# Designing a minibinder against an HK97 gp10 family phage protein

The target, an HK97 gp10 family phage protein from Oscillospiraceae, or possibly one domain of it: MESFEIRIEDNSADVMRLLRNQIEVALNACGTQAVSHAIQIITDAKVYGGVDLKAHGEKDNSRVDTGKLRQSISHRVRGTEVYIGTNLEYAPYHELGTGIYASQAGGRQTPWFYVDAKGVGHITRGLYPIHFLKKAASNYTAEYEAIMRHVLGV

The 64-residue starting binder: MKILFKIDLFFFNKDGSVLVPSENGEVTEEDRKRVLEVMKEPDDDSPIAVVRISLTLLPISRSR

Here is the predicted structure of the unmutated complex.
């Protein structure tokens, strides 16, 4: 869990109303940046289709096309919250990994579907986690704080 | 007023059940319902992977 604190000393009703409006603007900006970071993390993680070849101990000659995964990432603001994520069927497996890299003590391996760099679908039994959402959220908290301070004028 | 910034990660199966525990502990029923309400598409039964960035607005408790 990442956190930071911003203090606002004025408590007038007009300031509180403006604050709430500006929070929504700031969250949209943070969401846009977080989506961009998640997309870049997927792109960098592997160029061979979002599989960390070092984690699997092999060269991935069946490069996974991550275009659909990257296109599926969006953000939604609701009240004082912004959600950055994806509903793509196989996205959780790229985020969390599967097989020996996702489970402990030889946990169950569950096949899943992915699309390689040539647009060809595959079923696989193991992926190293990309953590594109976790990294987008956790590695850029200073940026999100700066956006928030800028929009709120603090 | 203070604004606290919090980051949560949620992963749900197609049926809305929790796929893995959150890094911040167990997913509360309130959080599960809220996240599914925001992220689940109508008539779409896909799994969900999402990070939530949330702000908590608290009164300033000042010590003089």
């Amino acid at each position: 869990m990442e956190s930071f604190e911003i203090r606002i000393e004025d408590n007038s009703a007009d300031v509180m109303r403006l604050l709430r409006n500006q929070i929504e603007v700031a969250l949209n900006a943070c969401g846009t940046q977080a989506v961009s970071h998640a997309i870049q993390i997927i792109t960098d993680a592997k160029v061979y289709g979002g599989v960390d070849l070092k984690a699997h101990g092999e060269k991935d000659n069946s490069r996974v096309d991550t275009g659909k995964l990257r296109q599926s990432i969006s953000h939604r603001v609701r009240g004082t919250e912004v959600y950055i994520g994806t509903n793509l069927e196989y996205a959780p497996y790229h985020e969390l990994g599967t097989g020996i890299y996702a489970s402990q003590a030889g946990g169950r391996q569950t096949p899943w579907f992915y699309v390689d760099a040539k647009g060809v679908g595959h079923i696989t039994r193991g992926l190293y986690p990309i953590h594109f959402l976790k990294k987008a959220a956790s590695n850029y908290t200073a940026e999100y704080e700066a956006i928030m301070r800028h929009v709120l004028g603090v | 007023m203070k604004i606290l910034f919090k980051i949560d990660l949620f992963f749900f199966n197609k049926d809305g059940s929790v796929l893995v525990p959150s890094e911040n502990g167990e997913v509360t029923e309130e959080d599960r319902k809220r996240v599914l309400e925001v992220m689940k598409e109508p008539d779409d039964d896909s799994p969900i992977a999402v990070v939530r960035i949330s702000l908590t607005l608290l009164p300033i408790s000042r010590s003089r």

The binder's first strand pairs with the target's N-terminal strand, and its second runs along target T80 to T86. Side chains from both reach the target's helices, while a binder helix covers target Y83. All structures and binding outcomes here are computed, not measured.

Each variant is made from, and compared with, the template, the best design so far. Substitutions are always in the binder, and target residues are labelled as such.

## The helix and the paired strands

What does R34L do, given that helix residue R34 forms a salt bridge with target E81?

Prediction: Computed binding goes down sharply, and no reliable complex emerges. Leucine cannot pair with a carboxylate, so the missing charge is a likely cause.

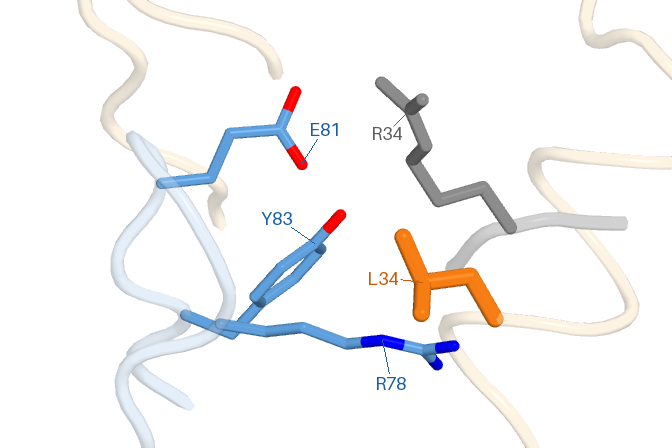
R34L near target R78, E81 and Y83, with the old side chain gray, the new one orange and target residues blue. Here and below, any dashes link polar atoms that lie close in one sampled model; some don't hold up in repeat predictions, and the text doesn't count them.

What about I3V/E41D, where first-strand I3 touches target I8 and L19, and loop residue E41 pairs with target R76?

Prediction: This variant is predicted to bind more tightly and becomes the template. D41 keeps the salt bridge. V3 lies against target F4 and I6, and the strand's backbone pairing slides by two residues. That register may fit better, though neither substitution is tested alone.

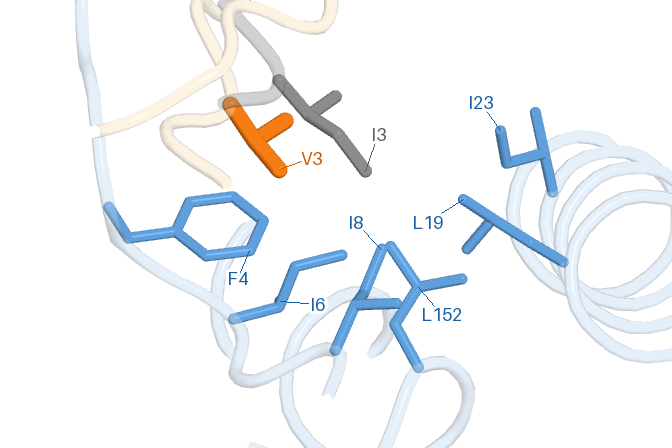
I3V among target F4, I6, I8 and L19.

L9 rests on target L133 and K134, and V35 on target Y83. How does L9A/V35I fare?

Prediction: The pair is predicted to impair binding severely, leaving the binder's placement uncertain. Alanine may leave a gap, or isoleucine may crowd the helix.

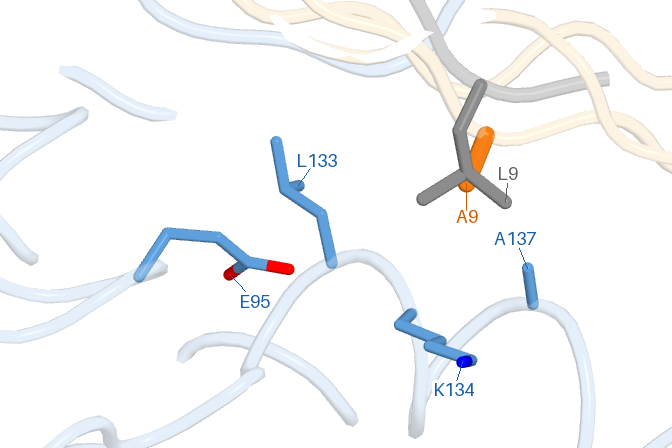
L9A beside target E95, L133, K134 and A137.

Second-strand V50 lies over target Y83, I84 and G85. What follows from V50F?

Prediction: Computed binding goes down. F50 adds contact with target T86, but binder M39 loses its contact with target G85 and its hydrogen bond to target R76. The ring may displace the neighboring helix.

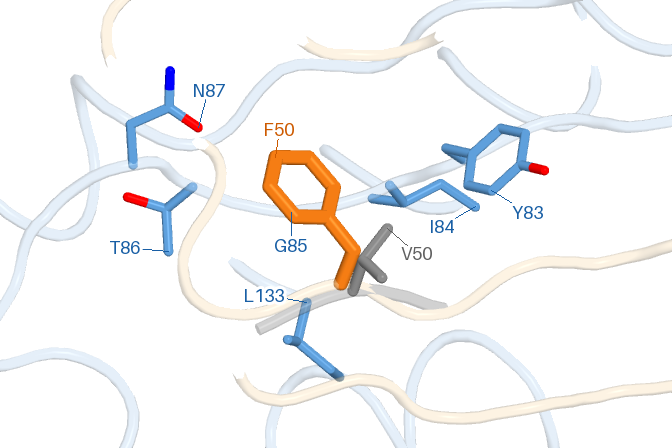
V50F over target Y83 through N87.

What happens with R34Q/V51G, when R34 pairs with target E81 and V51 nestles among target I84, L133 and A137?

Prediction: Much weaker binding is expected, with no dependable docking. Glutamine lacks the charge, while glycine removes hydrophobic packing and tends to loosen strands. Either could be responsible.

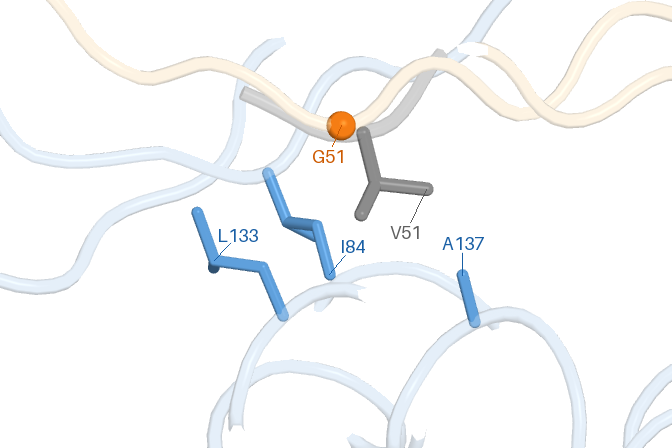
V51G facing target I84, L133 and A137.

Further along that strand, I53 contacts target V82, I84 and Y144. What is the effect of I53Y?

Prediction: The variant is predicted to bind more weakly. Y53 keeps those partners and adds target A34 and A137, but the first strand slips back toward its starting register, perhaps to accommodate the ring.

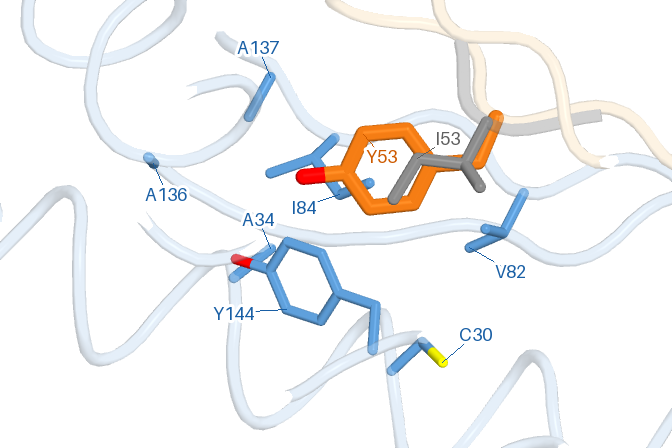
I53Y among target A34, V82, I84, A137 and Y144.

And I53S, which replaces the same hydrophobic contact with a small polar residue?

Prediction: Computed binding drops steeply. S53 retains the backbone hydrogen bond to target V82 but none of the packing, and the first strand loses backbone bonds. Strand pairing alone seems insufficient here.

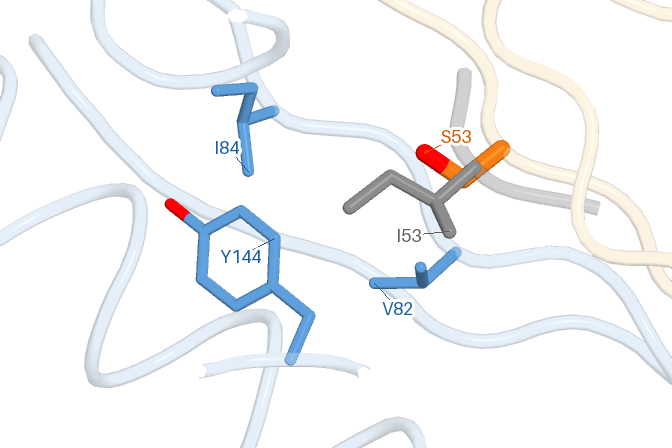
I53S facing target V82, I84 and Y144.

How does V51Y change things at the valine's seat among target I84, L133 and A137?

Prediction: It is predicted to impair binding greatly, and no convincing complex forms. The space is probably too tight for tyrosine.

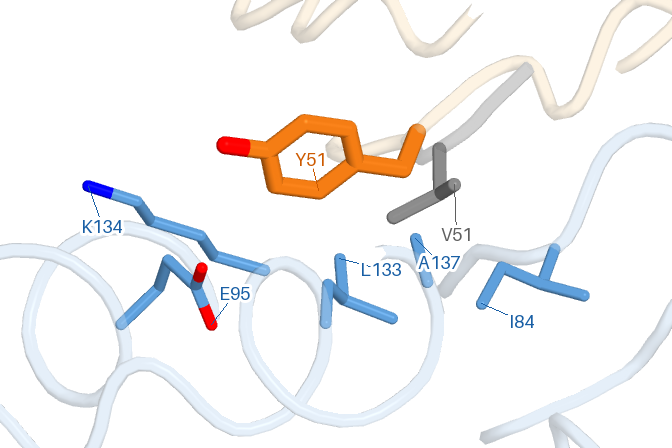
V51Y near target I84, L133, K134 and A137.

L4 touches target M1 and S3, while helix residue V38 meets target R76, R78 and Y83. What comes of L4R/V38Y?

Prediction: The pair is predicted to bind far more weakly. R4 contacts target E5, Y38 packs only against target Y83, and binder M39 loses its backbone hydrogen bonds to the target. Tyrosine may lift the helix, though arginine could contribute too.

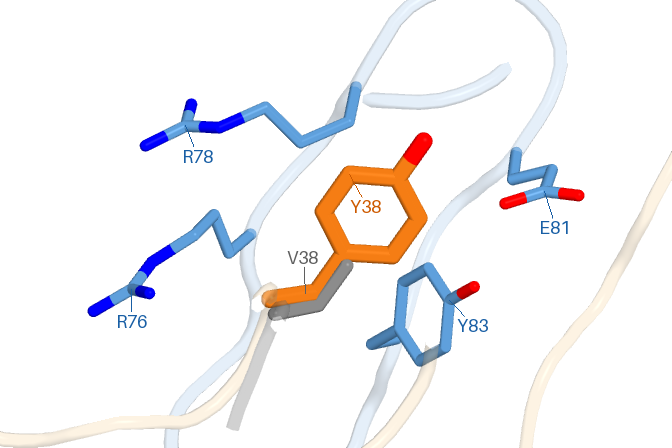
V38Y beside target R76, R78, E81 and Y83.

## The rim, helix face and strands

Loop residue E23 makes a salt bridge with target K134. Does E23Q matter?

Prediction: Computed binding is essentially unchanged, and the template keeps E23. Q23 has no consistent target partner, suggesting that the bridge adds little, as is common where water competes for charges.

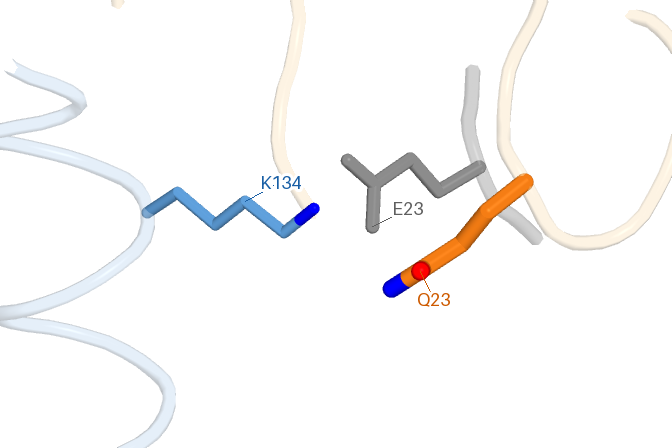
E23Q next to target K134.

What does M39Y do at the helix's end, where methionine covers target R76, Y83 and G85?

Prediction: Modelled binding goes down. Y39 nevertheless gains hydrogen bonds to target S74, G85 and T86, so the contacts do not readily explain the result.

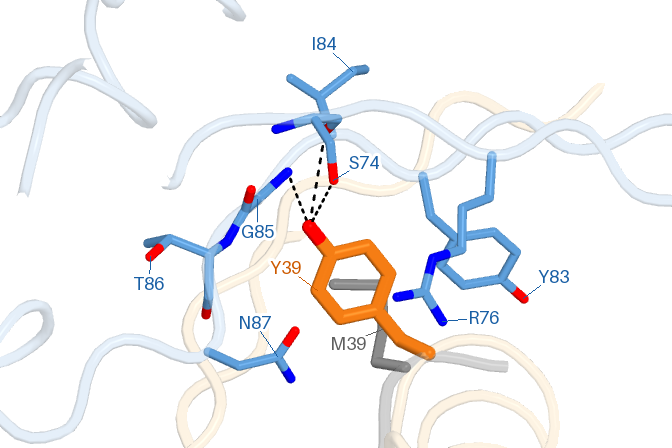
M39Y near target S74, R76, Y83, G85 and T86.

V3 touches target F4 and I6, and I53 touches target V82, I84 and Y144. How does V3F/I53Y compare?

Prediction: The combination is predicted to impair binding. F3 reaches target L19 and pairs with target I6, as in the starting register, while Y53 again adds target A34 and A137. I53Y also ranks lower alone, so phenylalanine's own effect is unclear.

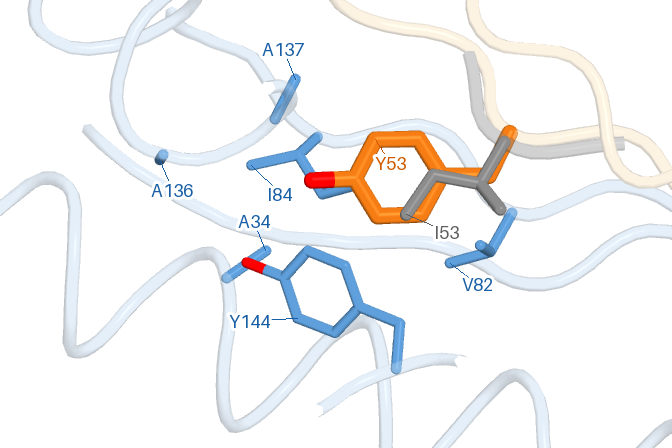
I53Y in the double variant, with target A34, V82, I84, A137 and Y144.

What if V35N puts an amide where the helix leans on target Y83?

Prediction: Computed binding falls a long way, with no trustworthy arrangement of the chains. Asparagine probably suits both the aromatic surface and the helix poorly.

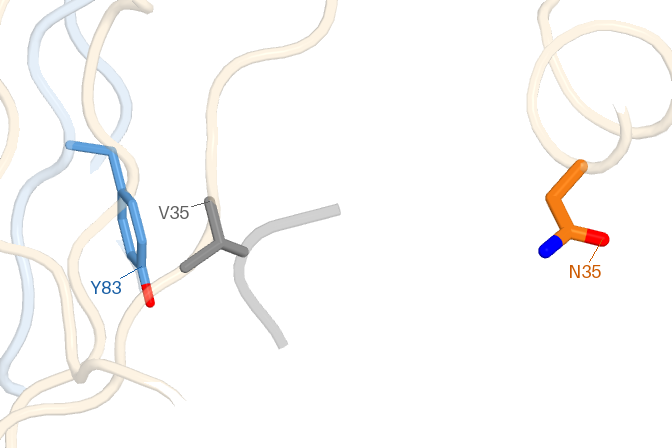
V35N beside target Y83, with the variant laid onto the earlier design's pose.

L4 meets target M1 and S3, and L9 meets target L133 and K134. What results from L4P/L9F?

Prediction: This variant is predicted to bind much more weakly. P4 touches target S3 and F4, F9 loses target L133, and binder M1 and V3 lose their backbone bonds. Proline plausibly disrupts the strand, although its effect is not isolated.

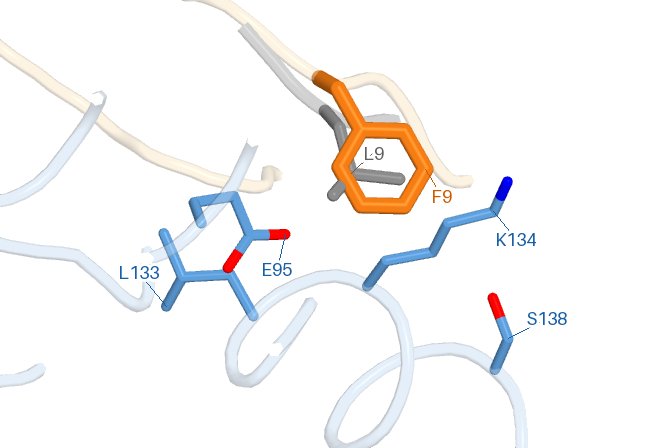
L9F near target E95, L133, K134 and S138.

V38 sits against target R76, R78 and Y83, while S54 only grazes target T80 and E81. What about V38I/S54D?

Prediction: A large loss of binding is computed, and the binder finds no clear position. Aspartate may repel target E81, or isoleucine may crowd the helix contact.

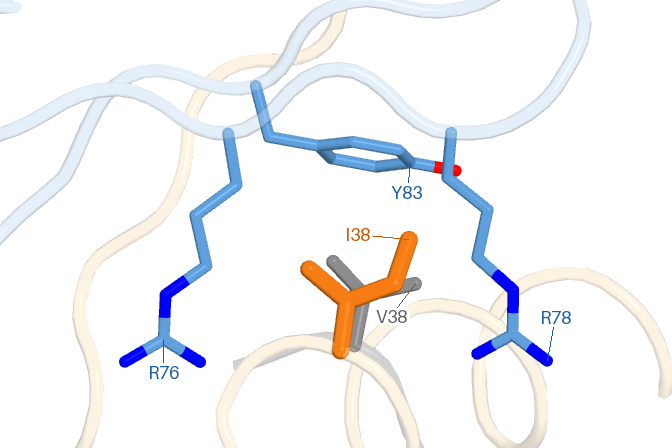
V38I against target R76, R78 and Y83.

## Around the target's T86 to L96 segment

Second-strand I48 makes only slight contact with target T86 and N87. What does I48T bring?

Prediction: It is predicted to improve binding and joins I3V/E41D in the template. T48 pairs with target T86, hydrogen-bonds through its side chain to the backbone of target T86 and L88, and packs against target L88 and P92. Its hydroxyl likely satisfies polar groups that isoleucine cannot. Nearby, binder K14 gains a hydrogen bond to target N87, while binder M39 and S46 lose theirs.

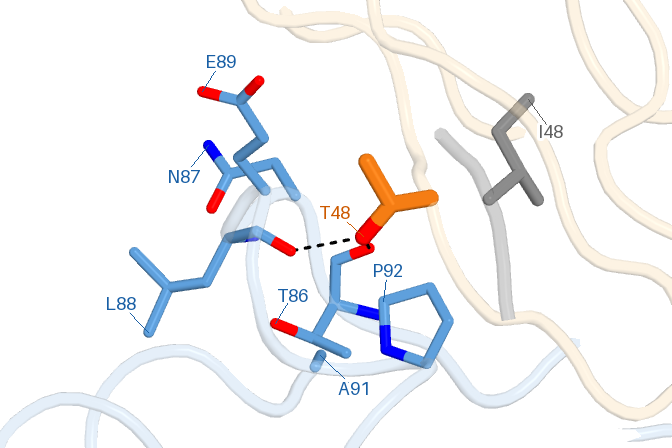
I48T beside target T86, N87, L88 and P92.

Loop residue V20 brushes target L96 and G106. How does V20R fare?

Prediction: Computed binding holds about level, so V20 stays. R20 merely skims target L96 and Q104, suggesting that neither side chain contributes much.

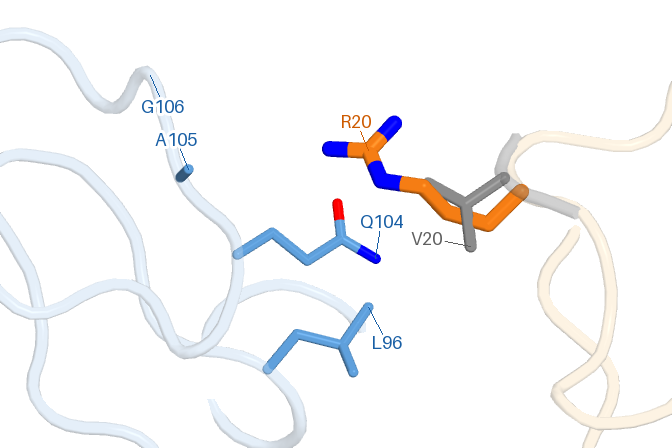
V20R near target L96, Q104, A105 and G106.

## The whole interface

The best design carries I3V/E41D/I48T and is predicted to bind far more tightly than the start, with a confidently modelled interface: MKVLFKIDLFFFNKDGSVLVPSENGEVTEEDRKRVLEVMKDPDDDSPTAVVRISLTLLPISRSR

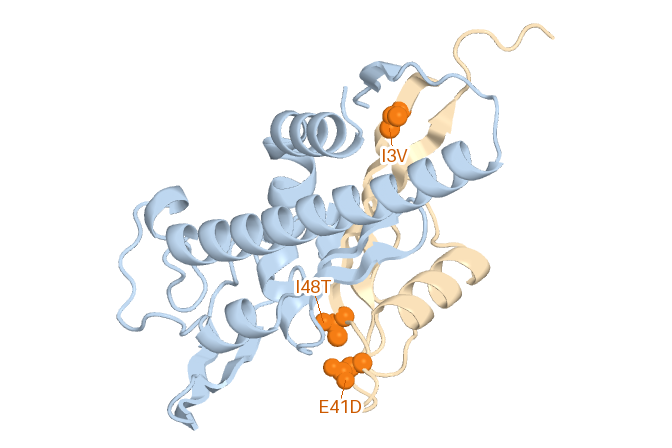
The final complex, with the target pale blue, the binder pale orange and the I3V/E41D/I48T side chains as orange spheres.

The predictions favor two binder strands that pair with the target's backbone and present well-fitted hydrophobic side chains. V51 and I53 appear central: tyrosine is disfavored at both, as is serine at 53. Valine is preferred to phenylalanine at 50, and threonine at 48 supplies a hydroxyl for the target's backbone. V3 and D41 are favored as a pair, along with the shifted first-strand register.

On the helix, the predictions favor arginine at 34 opposite target E81, with nonpolar V35 and M39 against target Y83. Keeping L4, L9, V38 and S54 is prudent, although that evidence comes only from double substitutions. Loop positions 20 and 23 tolerate the changes tried. The things to avoid are polar replacements for snug hydrophobic contacts and aromatic bulk at 39, 50, 51 or 53, which lowers computed binding even where it adds contacts.